Biochemist: What surface does this minibinder cover on its target, a probable nicotinate-nucleotide adenylyltransferase from Cyanophyceae?

The target sequence is MNIALFGTSGDPPTIGHQRILEWLSDRYDLVVVWVSNNPFKSHQTSLEDRIAMMRLLIAEIIAESDHPNLELHPEISNPYSLITVKQAQKIWQGAEFTLVIGGDLIEQIANWYQAEELLQQVKILVVDRRGYQISESHLTNLQIKGAKVAIADLVVPEISSTNYRKNGDQSGIIPSIAQYIYTNNLYQWEETNPNTP

The 80-residue starting binder is GLEARLARGVAWIEREVPDPGSRARALDKLAQLRQQAKSDDPDEHLRIMVALNRQLNPADQELLAKVAQVMGIYNDGDGL

Predicted structure:
Amino acid sequence: MNIALFGTSGDPPTIGHQRILEWLSDRYDLVVVWVSNNPFKSHQTSLEDRIAMMRLLIAEIIAESDHPNLELHPEISNPYSLITVKQAQKIWQGAEFTLVIGGDLIEQIANWYQAEELLQQVKILVVDRRGYQISESHLTNLQIKGAKVAIADLVVPEISSTNYRKNGDQSGIIPSIAQYIYTNNLYQWEETNPNTP
Amino acid sequence: GLEARLARGVAWIEREVPDPGSRARALDKLAQLRQQAKSDDPDEHLRIMVALNRQLNPADQELLAKVAQVMGIYNDGDGL
């Protein structure tokens, strides 16, 4: 059984995340999703809200596209990817895992907590939405450390959670998440609405 | 260890951060980590860096979060 492991802050989840999840769902027996709780970010929303919004995104994908192999597992989240992988191994014994990362993490992953052990436990799938120039020397360094690396042939929309938080552009946000944001008064920039009636 | 983590962080900041103000503020936080750390325990380094990060404006907080990834003291796959 081949499992893709996909973690994201989802602050908020976007159609970019939807596209990645659909692509993974078509290629893996199971896609396991968790919500990252990055202690370095001043998350504009709580972990509970981000989990709720990710649940809404996954429900929409399943309802619209019949991708029943997407599962949200917030319980495996950990600051160290190796620990997340070990928790997943306890749940799905005997599975082959692929850790999904952005292209900007290729240079850094070799320096992660117990990177050699991590790279023995998982395959690496790189998804890049910004046309990152992937250095052949960084790929070679990972492969020397035992990594099995693939690059996803995927075109991701130029929609990001950071862009939404900065300018409030609703075009990358599905309606159920937009309603959740409004109902729960998240991101606050809408409270600075102009003097329009 | 700490010095190897710091060296990776400093090199990445100097290479990848074009704004001189942001570079200086990030390097200052790494200098403070060096001063405050008592061990090579990555959990200690993470706690110190999180506290230092909270002193920064939101854009610089995002930058220092990337630095922590480079240093190997926070490794969640939160790039997407």
């Amino acid at each position: 059984m081949n499992i893709a492991l996909f973690g994201t802050s989802g602050d908020p989840p976007t159609i970019g995340h939807q596209r990645i999840l659909e692509w993974l769902s078509d290629r893996y027996d199971l896609v396991v999703v968790w919500v990252s709780n990055n202690p370095f970010k001043s998350h504009q929303t709580s972990l509970e809200d981000r989990i709720a919004m990710m649940r809404l995104l996954i429900a929409e994908i399943i309802a619209e596209s019949d991708h029943p192999n997407l599962e949200l597992h917030p319980e495996i989240s950990n600051p160290y990817s190796l620990i997340t992988v070990k928790q997943a191994q306890k749940i799905w014994q005997g599975a082959e895992f692929t850790l999904v990362i952005g292209g900007d993490l290729i240079e850094q992953i070799a320096n992660w907590y117990q990177a050699e052990e991590l790279l023995q436990q998982v395959k690496i799938l790189v998804v890049d939405r910004r046309g990152y120039q992937i250095s052949e020397s960084h790929l070679t360094n990972l492969q020397i450390k035992g990594a099995k690396v693939a690059i996803a042939d995927l075109v991701v929309p130029e929609i990001s959670s950071t862009n939404y938080r900065k300018n409030g552009d609703q075009s990358g946000i599905i309606p159920s998440i937009a309603q959740y944001i409004y109902t729960n008064n998240l991101y606050q920039w809408e409270e600075t609405n102009p003097n329009t009636p | 260890g700490l010095e190897a983590r710091l060296a990776r962080g400093v090199a990445w900041i100097e290479r990848e951060v074009p704004d001189p103000g942001s570079r200086a503020r990030a390097l200052d936080k790494l200098a403070q980590l060096r001063q405050q750390a008592k061990s090579d325990d990555p959990d200690e380094h993470l706690r110190i860096m999180v506290a230092l990060n909270r002193q920064l404006n939101p854009a610089d907080q995002e930058l220092l979060a990337k630095v922590a990834q480079v240093m190997g003291i926070y490794n969640d796959g939160d790039g997407l």

Structural biologist: Its helices cover the target loop carrying Pro39 and Phe40. Its tail runs past the target's Pro79, Ser81 and Trp112 and ends in a pocket lined by Phe6, Ile20, Ile101 and Val127. All structures and binding effects here are computed estimates, untested by experiment.

Biochemist: Does V50W/Y74N/G79Y improve binding, or is it a liability?

Structural biologist: It's a predicted liability. The binder's helical Val50 and tail Tyr74 originally rest against target Pro39 and Phe40, while Gly79 grazes Asp104 and Leu105. The mutant has no reliable pose, so crowding or lost aromatic packing is only a guess.

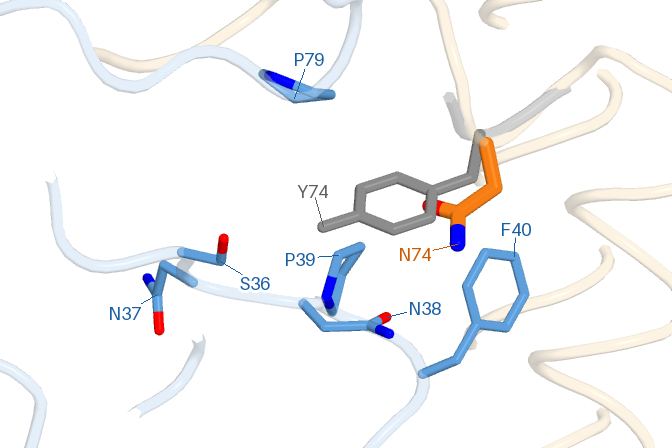
Y74N is laid onto the earlier pose near target Asn38, Pro39, Phe40 and Pro79, with the old side chain gray, the new orange and target residues blue. The close-ups each come from a single predicted structure, whose polar contacts are dashed; the description keeps to bonds found in a majority of the models.

Biochemist: How does N75H/G79D affect affinity?

Structural biologist: Predicted affinity decreases. In the starting tail, Asn75 hydrogen-bonds to target Pro79, Ser81 and Tyr113. A histidine ring may not fit that network, but the mutant's placement is uncertain and neither swap is isolated.

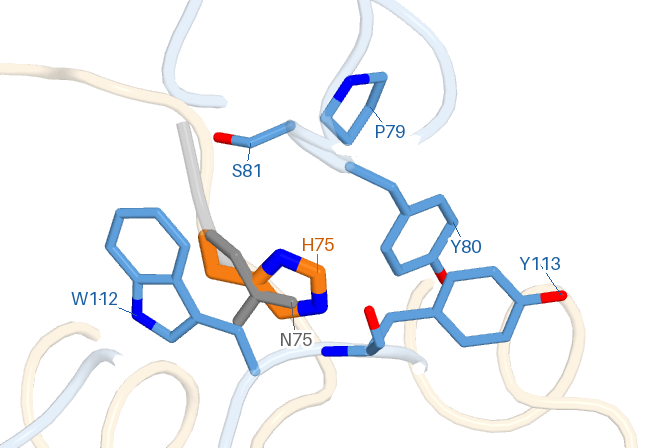
N75H is shown with target Pro79, Ser81, Trp112 and Tyr113.

Biochemist: Is V70A/D78E a weaker or stronger partner?

Structural biologist: Apparently neither, in the models. Shortening the binder's helical Val70 loosens its contact with target Gln108. In the tail, Glu78 keeps aspartate's salt bridge to target Lys41 and a hydrogen bond to Ser9, and reaches Asn38. Keeping the charge may be enough here. The starting design stays.

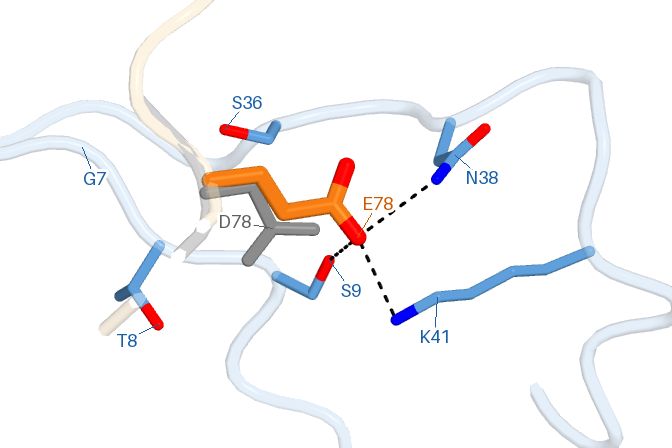
D78E is shown with target Ser9, Ser36, Asn38 and Lys41.

Biochemist: Does G72Y/N75V/L80E make a better binder?

Structural biologist: No, a worse one is predicted, with no dependable pose. All three swaps are in the tail. Tyrosine adds bulk where Gly72 skims target Asn111 and Trp112, valine removes Asn75's polar side chain, and glutamate replaces the pocket-filling Leu80 with a charge. Any could be responsible.

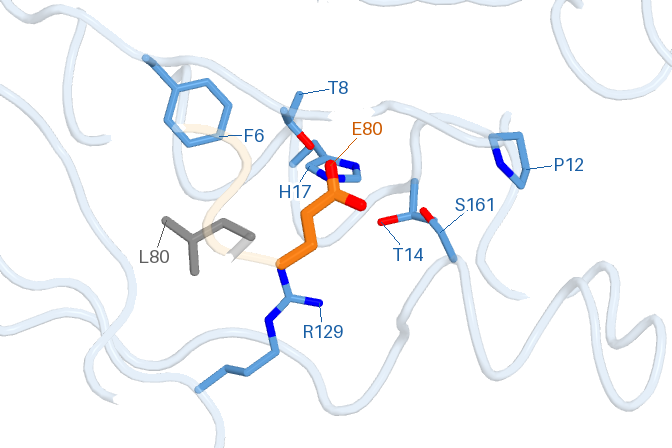
L80E is laid onto the earlier pose near target Phe6, Thr8, His17 and Arg129.

Biochemist: Is R15K/M49F a help or a liability?

Structural biologist: Neither; it's predicted to be neutral and isn't kept. The binder's first helix loses Arg15's salt bridge to target Glu107, while Phe49 in its third helix meets target Phe40 as methionine does. That bridge may be dispensable, unless the swaps offset each other.

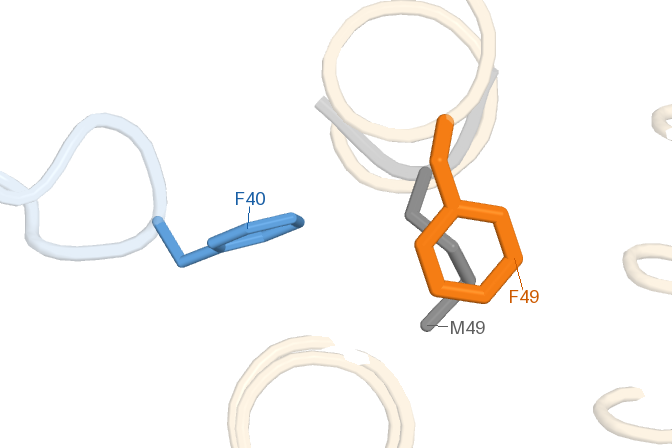
M49F is shown with target Phe40.

Biochemist: What does N75D/D76L/L80F do to affinity?

Structural biologist: Predicted affinity increases, making this the best design so far. The binder's Asp75 keeps hydrogen bonds to target Pro79, Ser81 and Tyr113 and adds one to Trp112; a carboxylate is well suited to backbone NH groups. Phe80 extends leucine's pocket contacts to Thr8, Val100 and Arg129. Leu76, however, gives up aspartate's hydrogen bonds to Ser36 and Pro79. The gain belongs to the set.

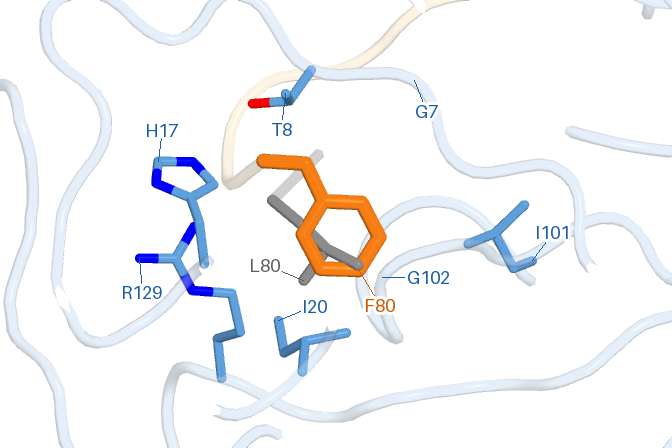
L80F is shown with target Thr8, Ile20, Ile101 and Arg129.

Biochemist: Is D43N/G79D a weaker or stronger partner than that?

Structural biologist: Stronger, the models suggest, and both swaps stay. The binder's helical residue 43 only brushes target Tyr80 either way. Where Gly79 makes a backbone hydrogen bond to target Arg129, Asp79 bonds to Ser9, plausibly anchoring the tail. Its earlier loss alongside N75H may therefore reflect the histidine or the different background.

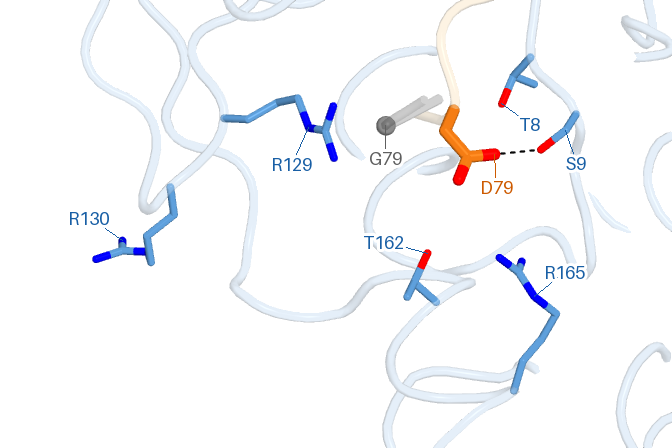
G79D is shown with target Thr8, Ser9 and Arg129.

Biochemist: Does N53Q/Y74I make it a better binder?

Structural biologist: Yes, by prediction, and both carry forward. The binder's helical Asn53 only leans on target Phe40; the longer glutamine also hydrogen-bonds to its backbone. Ile74 keeps tyrosine's contacts with target Asn38, Phe40 and Pro79 and regains Pro39, so a ring seems unnecessary. Binder Asp79 also adds hydrogen bonds to Thr8 and the Ser9 backbone.

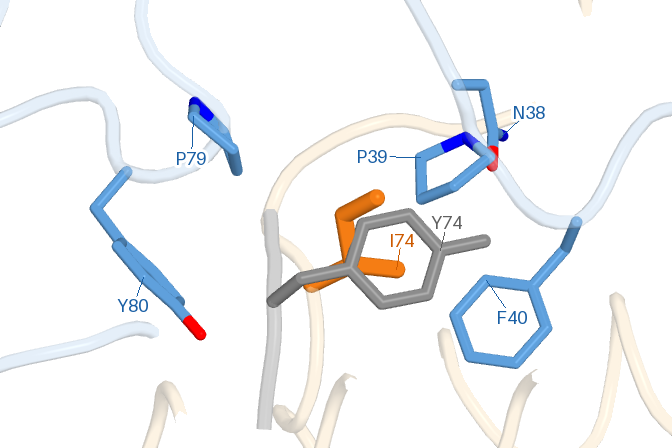
Y74I is shown with target Asn38, Pro39, Phe40 and Pro79.

Biochemist: Does L33F/M49L improve binding or hinder it?

Structural biologist: It improves predicted binding and becomes the best design so far. Residue 33, in the binder's second helix, stays off the interface, and Leu49 meets target Phe40 just as methionine does. Binder Arg5 gains a hydrogen bond to the target's Asn111 backbone, but the swapped residues' own contacts don't explain the gain.

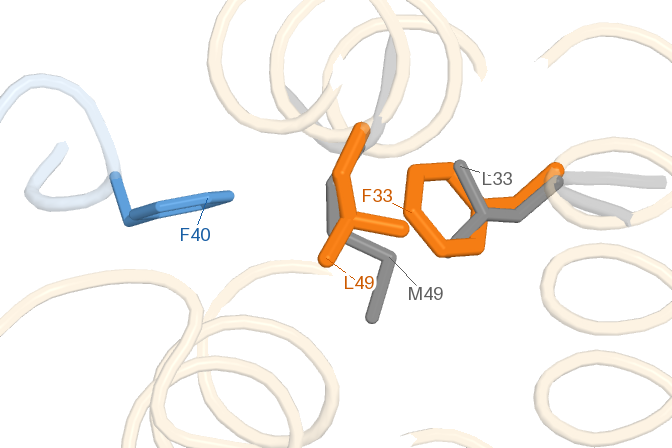
M49L and L33F are shown with target Phe40.

Biochemist: How does affinity respond to Q53E/F80V?

Structural biologist: It's predicted to decrease. Binder Glu53 loses glutamine's hydrogen bond to the target's Phe40 backbone, perhaps because a carboxylate cannot donate one. Val80 keeps only Gly102 of phenylalanine's pocket contacts and is probably too short to fill the space.

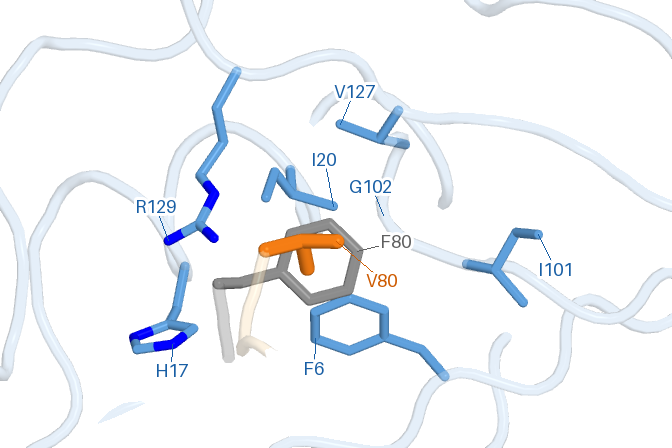
F80V is shown with target Phe6, Ile20, Ile101, Gly102 and Val127.

Biochemist: Is L46R/V70R/L76F a weaker or stronger partner?

Structural biologist: Weaker, it appears from the models. On the binder's helices, Arg46 keeps leucine's packing and bonds to target Tyr80, while Arg70 forms a new salt bridge with Glu107. Phe76 spreads beyond target Ser36 and Asn38 to Asn37 and Pro79. But binder Arg5 and Asp78 lose hydrogen bonds to Asn111 and Tyr132, which may outweigh those additions.

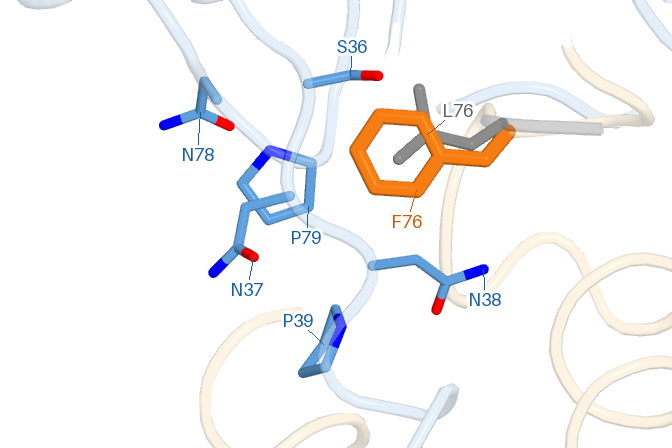
L76F is shown with target Ser36, Asn37, Asn38 and Pro79.

Biochemist: Does L49S/E62P/V70L make a better binder?

Structural biologist: No, a worse one in the predictions. Binder Ser49 still touches target Phe40 but offers less nonpolar surface. Residue 62 contacts no target residue, though proline could disturb its helix, and Leu70, like valine, hardly engages the target. Binder Ile73 and Ile74 lose contact with Phe40 and Asn38, respectively, suggesting a looser fit.

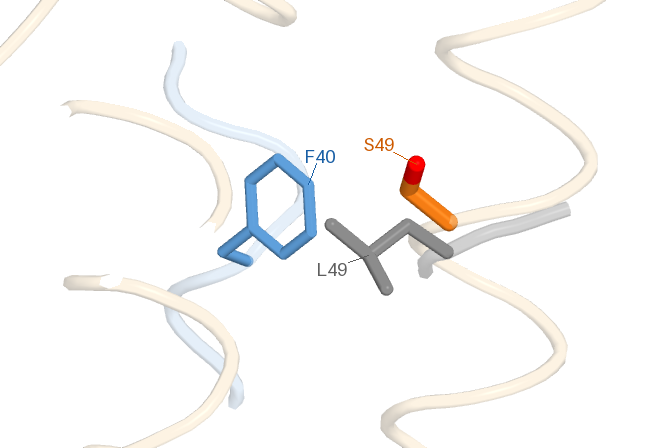
L49S is shown with target Phe40.

Biochemist: Is D75E/L76F an improvement or a liability?

Structural biologist: A liability, as modeled. Binder Glu75 still bonds to target Ser81 and Tyr113 but loses aspartate's backbone pairing with Pro79, which Ile74 also stops touching. The extra carbon may displace the tail. Phe76 again reaches target Asn37, and Asp79 gains a salt bridge to Lys41, without making up the difference.

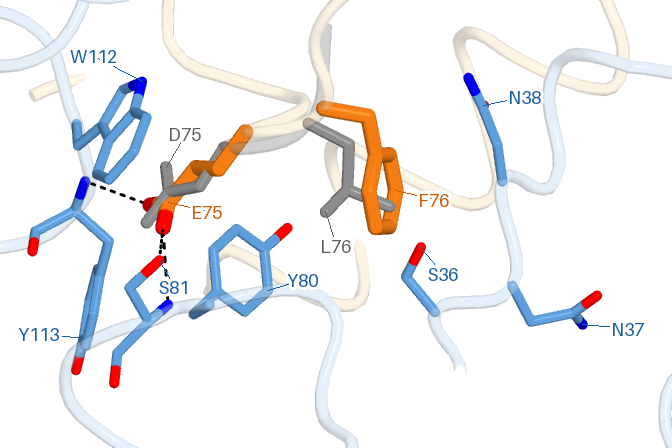
D75E and L76F are shown with target Asn37, Asn38, Ser81, Trp112 and Tyr113.

Biochemist: What is the effect of L46I/L49I on affinity?

Structural biologist: Predicted affinity decreases sharply. Both binder residues still meet target Phe40, and Ile46 keeps Pro39 and Pro79 and adds Tyr80. Binder Arg5 and Ile74 lose their contacts with Asn111 and Asn38, which hardly explains so large a drop. Isoleucine branches next to the backbone and may suit this helix less well than leucine.

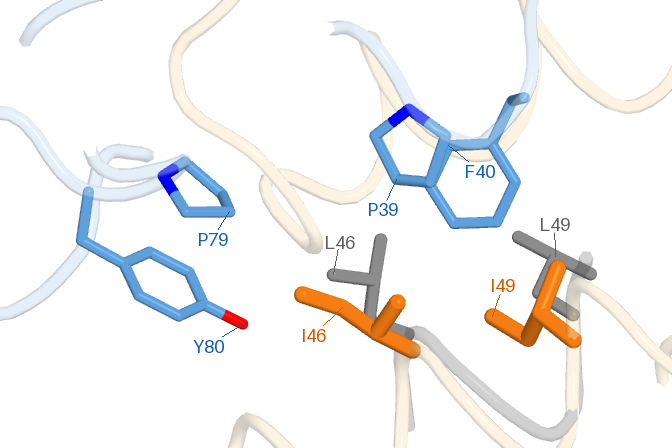
L46I and L49I are shown with target Pro39, Phe40, Pro79 and Tyr80.

Biochemist: Is A65Y/G77W/D78R a weaker or stronger partner?

Structural biologist: Much weaker, by prediction. Where the binder's helical Ala65 grazes target Phe40, tyrosine packs against it and bonds to Asn38. Arg78 turns aspartate's like-charge approach to target Asp104 into a salt bridge, but loses the Tyr132 hydrogen bond. Trp77 reaches target Trp34, Leu99 and Ile101, which glycine doesn't touch, while Ile73 and Leu76 lose contacts. The added bulk may force the tail out of position.

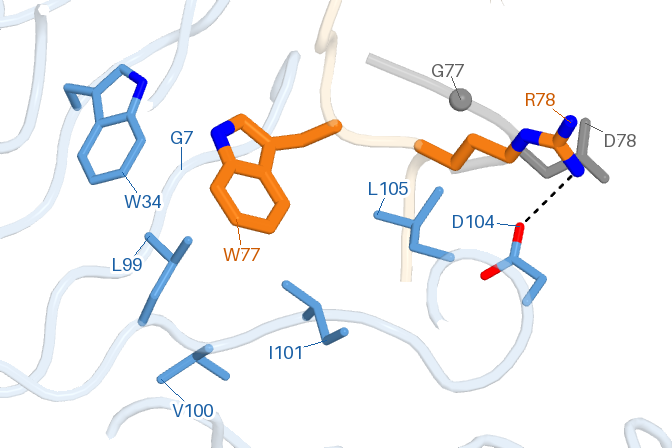
G77W and D78R are shown with target Trp34, Ile101, Asp104 and Leu105, with the old binder laid onto the new pose.

Biochemist: Does P20E/F80L make a better binder?

Structural biologist: No, it's predicted to be no different and isn't kept. Residue 20, in the binder's second helix, stays clear of the target. Leu80 matches phenylalanine's pocket contacts and adds a backbone hydrogen bond to target His17. The ring seems optional, hinting that the earlier N75D/D76L/L80F gain owes more to the other swaps.

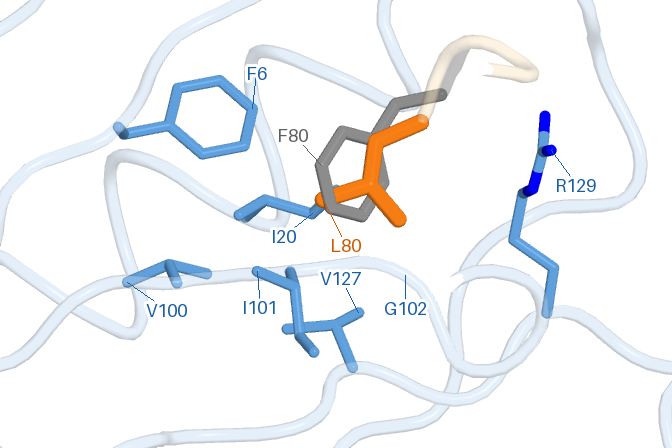
F80L is shown with target Phe6, Ile20, Ile101 and Val127.

Biochemist: Which design is best overall?

Structural biologist: The one carrying L33F/D43N/M49L/N53Q/Y74I/N75D/D76L/G79D/L80F. It is predicted to bind far better than the start, with a confidently modeled interface.

Its sequence is GLEARLARGVAWIEREVPDPGSRARALDKLAQFRQQAKSDDPNEHLRILVALQRQLNPADQELLAKVAQVMGIIDLGDDF

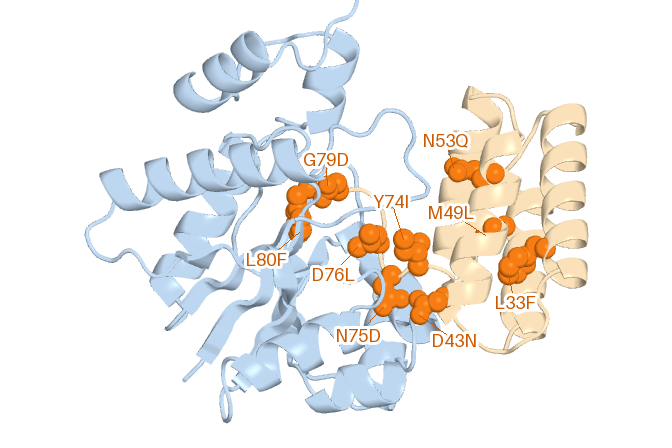
The final complex shows the target in pale blue, the binder in pale orange and side chains that differ from the start as orange spheres.

Biochemist: What does this target want from a binder?

Structural biologist: The predictions favor a nonpolar cradle around target Pro39 and Phe40, built from binder Leu46, Leu49, Val50, Ile73 and Ile74, with Gln53 bonding to the Phe40 backbone. In the tail, they favor a short Asp75 against target Ser81 and Tyr113, Asp79 beside Thr8 and Ser9, and phenylalanine or leucine at 80 to fill the pocket.

They disfavor mutants with valine or glutamate at binder position 80, histidine, valine or glutamate at 75, phenylalanine at 76, paired isoleucines at 46 and 49, or tryptophan at 77 with arginine at 78. These swaps all come in combinations, so individual blame is uncertain, but extra contacts alone don't ensure better predicted binding.